# Substitutions in a minibinder against a RelE/ParE family toxin

The target was a type II toxin-antitoxin system RelE/ParE family toxin from Collinsella.

Target sequence: MEVQYFEDDQGRQPAREFIDGLDPKMRAKVFGRLLLLEEYGERLPMPFARHLEDGIFELRTPQGSNITRLLYFFFVGNRAIVTNGFVKKTQRTPRKEIERAKKFREIWRSHNDWL

Starting binder sequence: SSIYYPLLGRILKMIGLLLLLLKKVINDEDISEEKKKREIKEILKEIKADIDEAIEVIEEIKKESQ

All structures and outcomes described here were computed, and none was measured in an experiment.

Mutant 1. Ile3→Phe put an aromatic ring near the beginning of the binder's first helix. The starting design could not be placed reliably on the toxin, so Ile3 had no assignable partners. The mutant ranked worse, and the start remained the running best. Its placement was uncertain too, leaving no contacts to explain the loss.

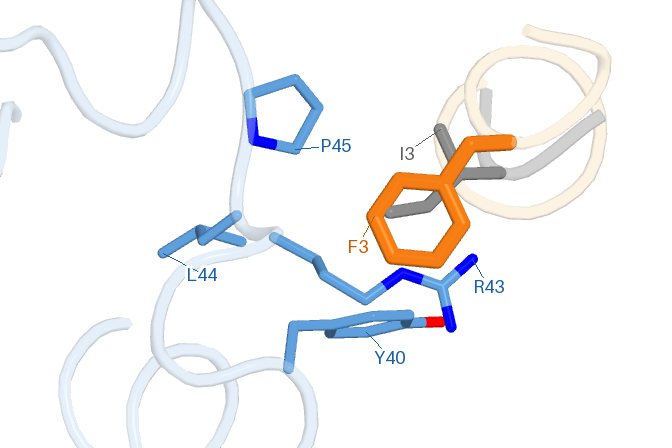
Ile3→Phe, with the old side chain in gray, the new one in orange, and target Tyr40, Arg43, Leu44 and Pro45 in blue. Here and below, any dashes link polar atoms that lie close in one sampled model; the text follows the consensus of the predictions, so the two can differ.

Mutant 2. Ile11→Trp enlarged another first-helix isoleucine whose contacts were undefined. This was inferior by the score. No dependable pose emerged, so the idea that the indole was too bulky for the position is only a guess.

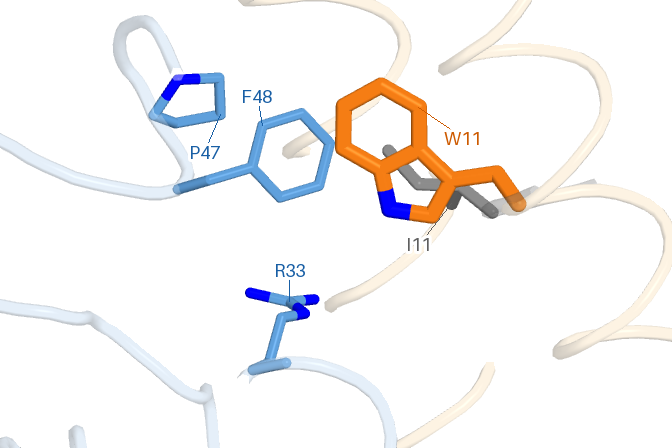
Ile11→Trp beside target Arg33, Pro47 and Phe48.

Mutant 3. Glu53→Tyr exchanged an acid in the second helix, with no established partner, for a neutral aromatic residue. The design ranked worse and still lacked a settled orientation. Either the lost charge or the added bulk could have been responsible.

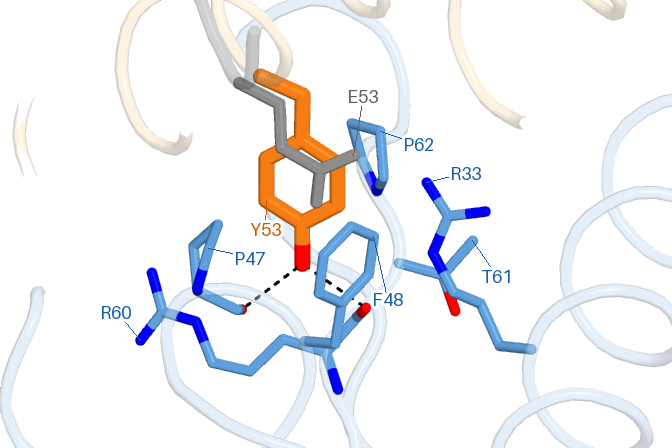
Glu53→Tyr with target Arg33, Pro47, Phe48 and Arg60 to Pro62.

Mutant 4. Lys24→Asn removed a positive charge late in the first helix, where no target contact could be assigned. The ranking hardly moved, and the substitution was not kept. The binding mode stayed unresolved, with no sign that this charge mattered.

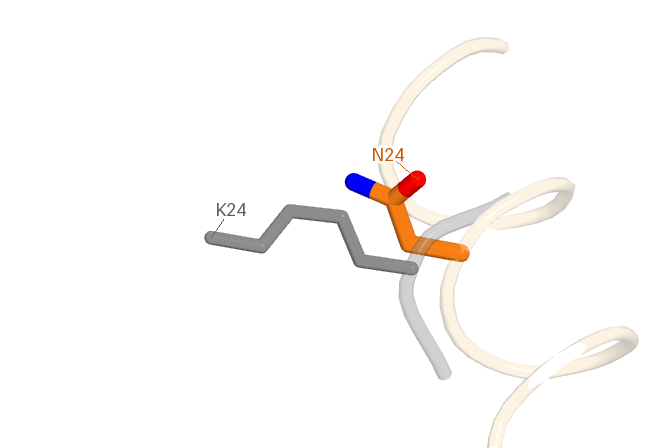
Lys24→Asn, with no target residue near enough to be drawn.

Mutant 5. Leu21→Tyr/Glu53→Val altered a residue in each helix, neither with known partners. The pair scored about level with the start and was set aside. The complex remained ill defined, and I could not tell whether both substitutions were neutral or one offset the other.

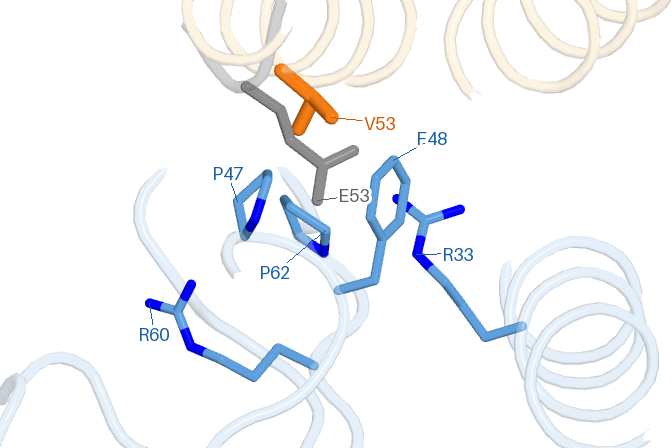
Glu53→Val among target Arg33, Pro47, Phe48, Arg60 and Pro62.

Mutant 6. Glu53→Arg reversed the charge of the same glutamate, whose surroundings were still uncertain. The result was inferior by the score. A positive side chain would be unwelcome near basic target residues, but this mutant gave no trustworthy geometry with which to check that.

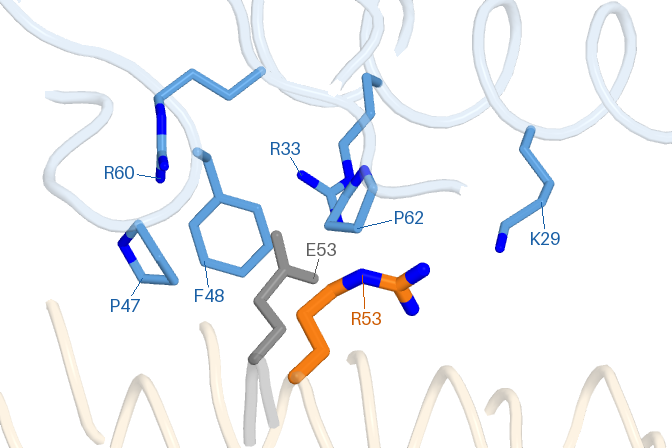
Glu53→Arg with target Lys29, Arg33, Pro47, Phe48, Arg60 and Pro62.

Mutant 7. Glu53→Asp kept the charge and shortened the side chain by a methylene, again with no prior contacts to go on. It ranked worse than the start. Although the pose was unreliable, the result suggested that charge alone was insufficient here, and that glutamate's reach or greater helix propensity also counted.

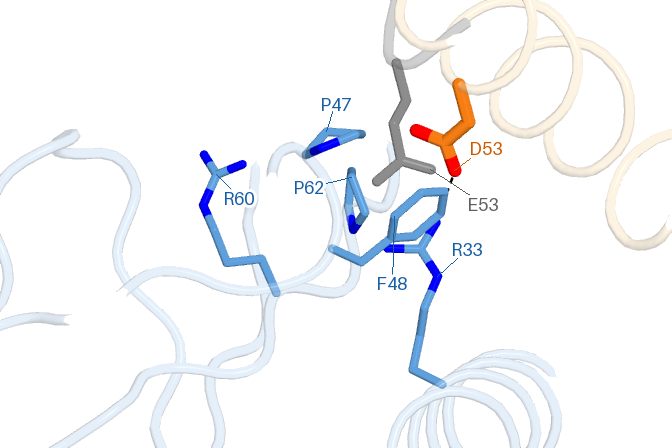
Glu53→Asp near target Arg33, Pro47, Phe48, Arg60 and Pro62.

Mutant 8. Glu56→Asp made the same shortening one turn farther along the second helix, at another residue without defined partners. The score was essentially unchanged, and the start stayed the running best. There was still no credible interface to interpret.

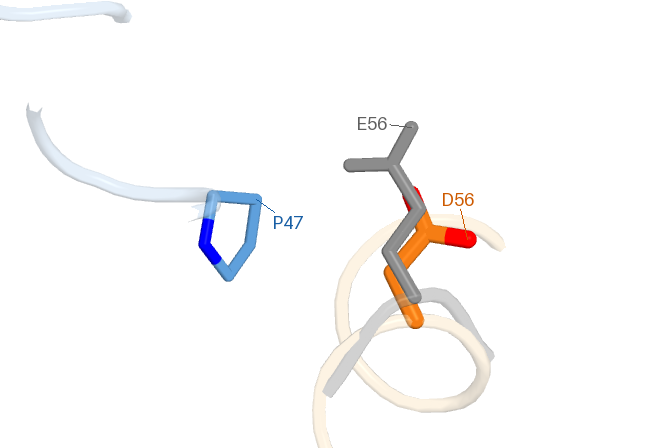
Glu56→Asp next to target Pro47.

Mutant 9. Leu21→Glu replaced a first-helix leucine, its contacts unknown, with an acid. The modelled interface improved, and this mutant became the running best. The binder now took up a defined position, with Glu21 forming a salt bridge to target Lys25. Charge pairing probably helped fix the orientation, something that neither leucine nor the tyrosine tried earlier could offer.

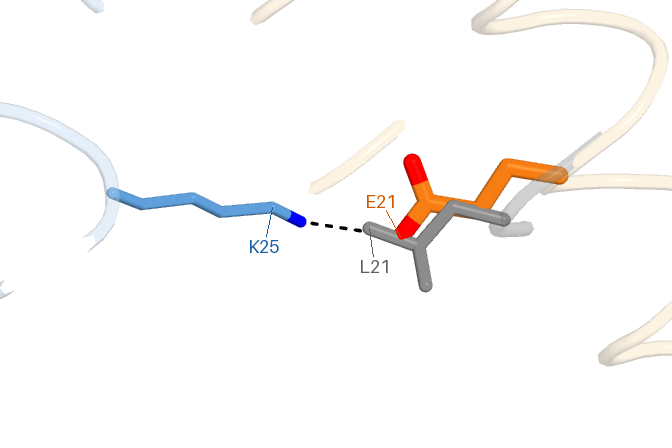
Leu21→Glu alongside target Lys25.

Mutant 10. Glu53→Trp was made in the new running best, where binder Glu53 formed a salt bridge with target Arg33 and lay against target Pro47 and Pro62. The mutant ranked far worse. The defined pose disappeared, presumably because tryptophan could not replace the ion pair and may have fitted poorly beside the prolines.

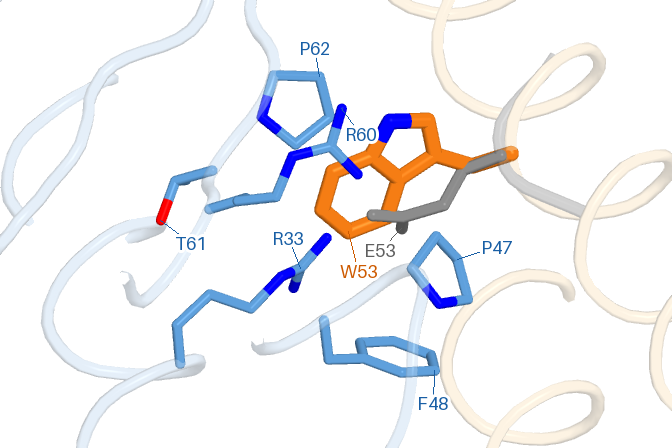
Glu53→Trp with target Arg33, Pro47, Phe48 and Arg60 to Pro62.

Mutant 11. Glu53→Gln turned the carboxylate paired with target Arg33 into an amide of nearly the same shape. The modelled interface deteriorated sharply, and the binder could no longer be positioned with confidence. With size preserved, loss of charge was the likeliest cause. Taken with the aspartate result, this suggested that the site needed a negative charge at glutamate's length. The level outcome with valine was a weak test, since it came with another substitution in a design that had no defined pose to lose.

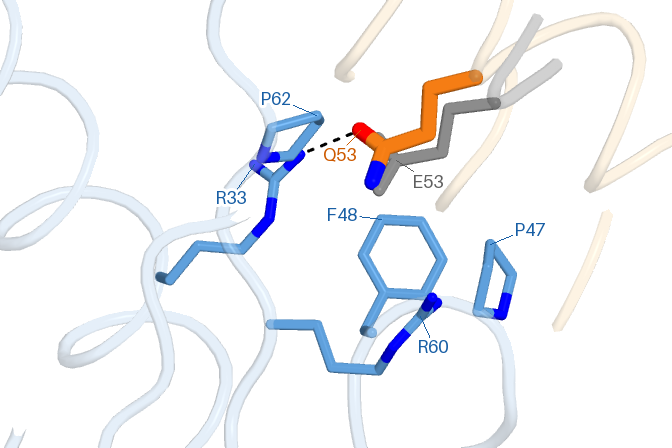
Glu53→Gln amid target Arg33, Pro47, Phe48, Arg60 and Pro62.

Mutant 12. Glu46→Asp shortened a second-helix acid that rested against target Lys25 and formed a salt bridge with it. This proved superior by the score and was carried forward alongside Glu21. Asp46 kept the salt bridge and added a hydrogen bond to the backbone of target Gly64, although binder Ala49 lost its packing against that glycine. The shorter side chain apparently held its carboxylate where it could serve both the lysine and the loop backbone.

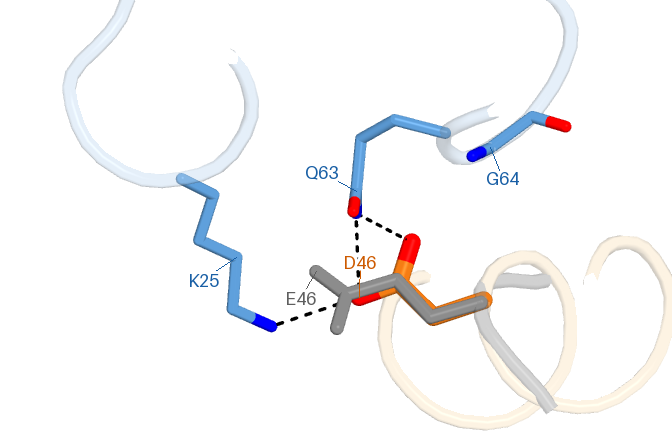
Glu46→Asp with target Lys25, Gln63 and Gly64.

Mutant 13. Val57→Ile added a carbon to a second-helix residue nestled against target Pro47 and Phe48. The design ranked worse, so valine stayed. Ile57 touched the same residues, but binder Glu53 lost a contact with target Phe48. The extra bulk may have disturbed the neighbouring packing without finding a new partner.

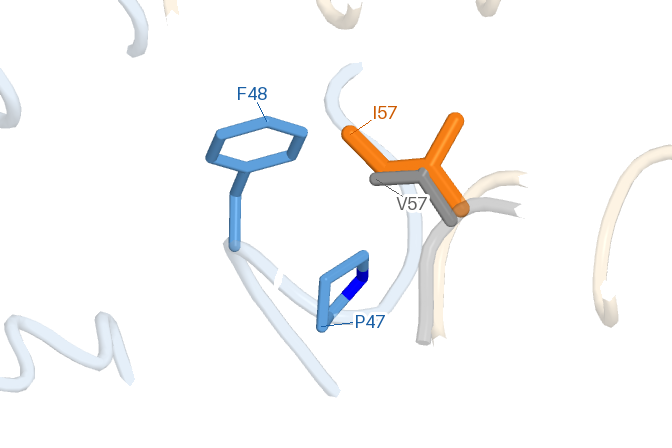
Val57→Ile beside target Pro47 and Phe48.

Mutant 14. Ala49→Leu enlarged a second-helix residue that only grazed target Pro62, Gln63 and Gly64. The mutant was far inferior by the score and had no reliable docking arrangement. The alanine probably marked a close approach between the helix and the target's main chain, with too little room for leucine. Light contact need not mean that there is a cavity to fill.

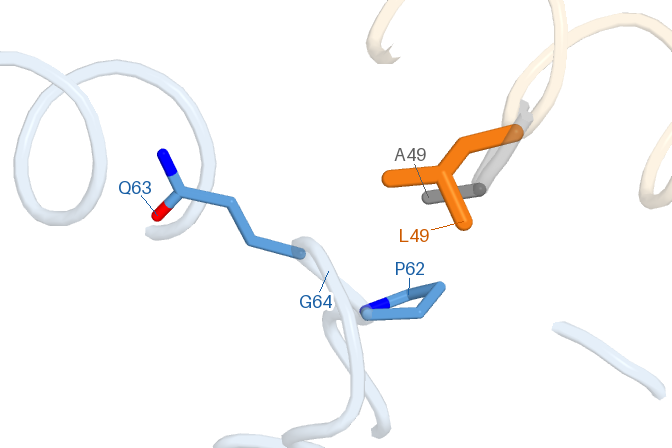
Ala49→Leu with target Pro62, Gln63 and Gly64.

Mutant 15. Met14→Glu/Leu18→Asp placed acids on successive turns of the first helix. Met14 had leaned on target Lys29, while Leu18 had no persistent partner on the toxin. The modelled interface improved, and both substitutions entered the running best. Glu14 still lay along Lys29 and also formed a salt bridge with target Arg33, while Asp18 paired with target Lys25. Elsewhere, binder Leu7, Asp46 and Ala49 gained packing against target Leu44, Gln63 and Gly64, respectively, and binder Glu53 lost its contact with target Phe48. A better charge match to the basic helix was the likely reason, though neither substitution was tested alone.

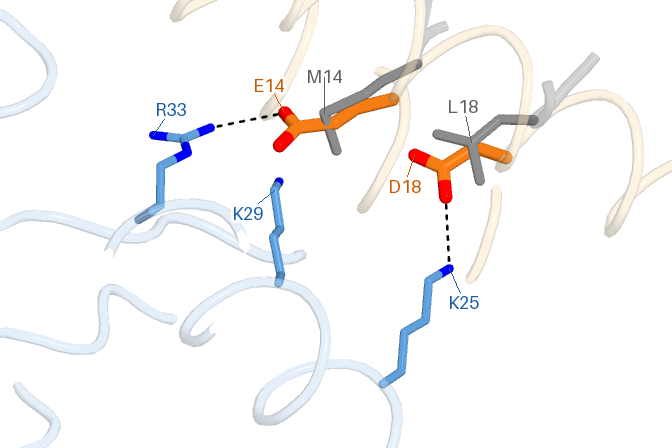
Met14→Glu/Leu18→Asp with target Lys25, Lys29 and Arg33.

Mutant 16. Arg10→Val/Glu39→Lys/Ile61→Leu changed both helices. Arg10, in the first, had touched target Leu36 and formed a salt bridge with target Glu39. The binder's own Glu39 and Ile61, in the second, made no lasting contact with the toxin. The combination ranked better and became the running best. Val10 kept the contact with Leu36 while giving up the salt bridge, and Lys39 and Leu61 acquired no target partners. A compact nonpolar residue may have suited the leucine, but the contacts did not clearly explain the gain, and no single substitution could be credited.

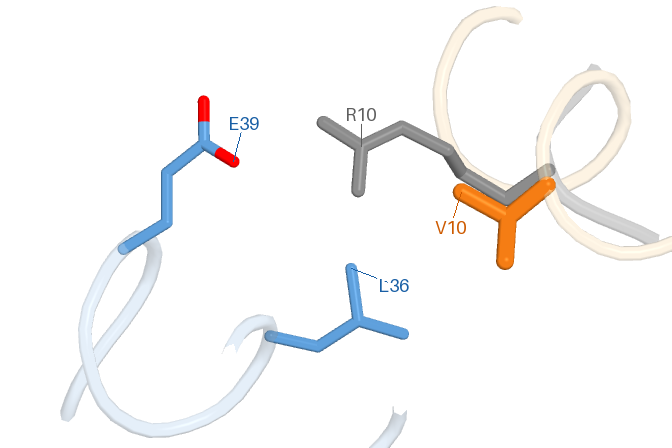
Arg10→Val near target Leu36 and Glu39.

Mutant 17. Leu7→Trp/Val10→Tyr/Lys45→Gln introduced large aromatics into the first helix and removed a charge from the second. Leu7 had sat among target Leu36, Tyr40, Leu44, Pro45 and Phe48, Val10 had met target Leu36, and Lys45 had just brushed target Gly64. The modelled interface deteriorated severely, and the set was discarded. No convincing pose survived. Overcrowding of the hydrophobic patch seemed the most plausible cause, although the effects of the rings could not be separated from each other or from that of Gln45.

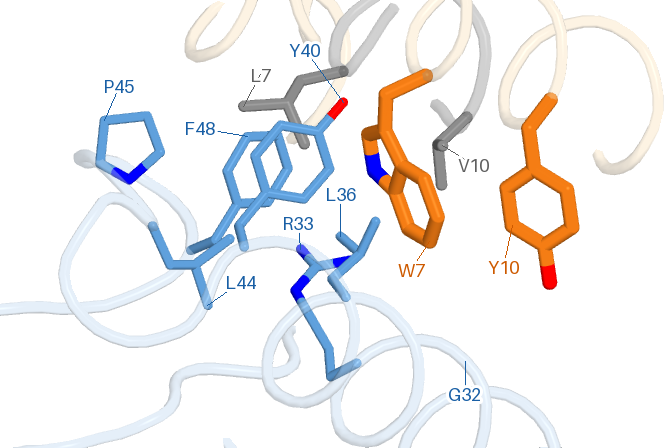
Leu7→Trp/Val10→Tyr with target residues including Leu36, Tyr40, Leu44, Pro45 and Phe48.

Mutant 18. Ile26→Val trimmed a residue near the end of the first helix that had no consistent contact with the toxin. It ranked about the same, and the running best kept isoleucine. Val26 did not engage the target either, which fitted a conservative change outside the interface.

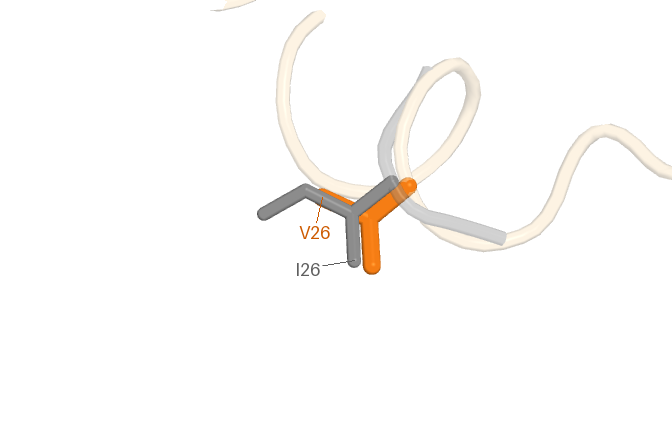
Ile26→Val, with no target residue close enough to appear.

The best design overall was mutant 16, which carried Arg10→Val/Met14→Glu/Leu18→Asp/Leu21→Glu/Glu39→Lys/Glu46→Asp/Ile61→Leu. It ranked far better than the start, and its interface was predicted with confidence.

Final binder sequence: SSIYYPLLGVILKEIGLDLLELKKVINDEDISEEKKKRKIKEILKDIKADIDEAIEVIEELKKESQ

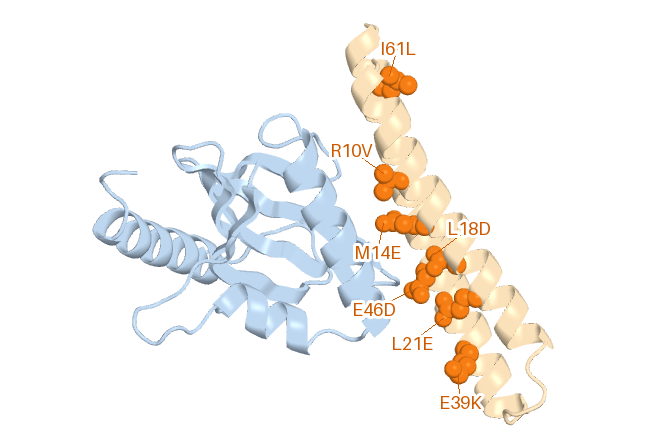
The whole final complex, with the target in pale blue, the binder in pale orange and the side chains that differ from the start as orange spheres.

Against this toxin, the predictions chiefly favored acidic side chains facing the basic helix that bears Lys25, Lys29 and Arg33. In the final model, binder Asp18, Glu21 and Asp46 paired with target Lys25, binder Glu14 and Asp50 with target Lys29, and binder Glu14 and Glu53 with target Arg33. The preferred length of the acid depended on the site. Position 46 did better with aspartate, which also hydrogen-bonded to the backbone of target Gly64, whereas position 53 favored glutamate, lying against target Pro47 and Pro62.

Next to this charged region, the models favored nonpolar residues of moderate size. Binder Leu7 occupied the patch formed by target Leu36, Tyr40, Leu44, Pro45 and Phe48, with binder Ile3, Tyr4, Val10 and Ile11 around it. On the second helix, Val57 covered target Pro47 and Phe48, Glu56 and Glu60 rested on target Pro47 and Met46, respectively, and the small Ala49 sat close to target Gln63 and Gly64.

The predictions argued against replacing binder Glu53, even with glutamine or aspartate, and against added bulk at positions 49 and 57. Larger aromatics also fared poorly at positions 3 and 11 in the starting design, and at 7 and 10 within a combined mutant. The favored binder offered well-placed carboxylates to the basic helix, compact hydrophobic side chains to the adjoining patch, and a small residue where the target's backbone came close.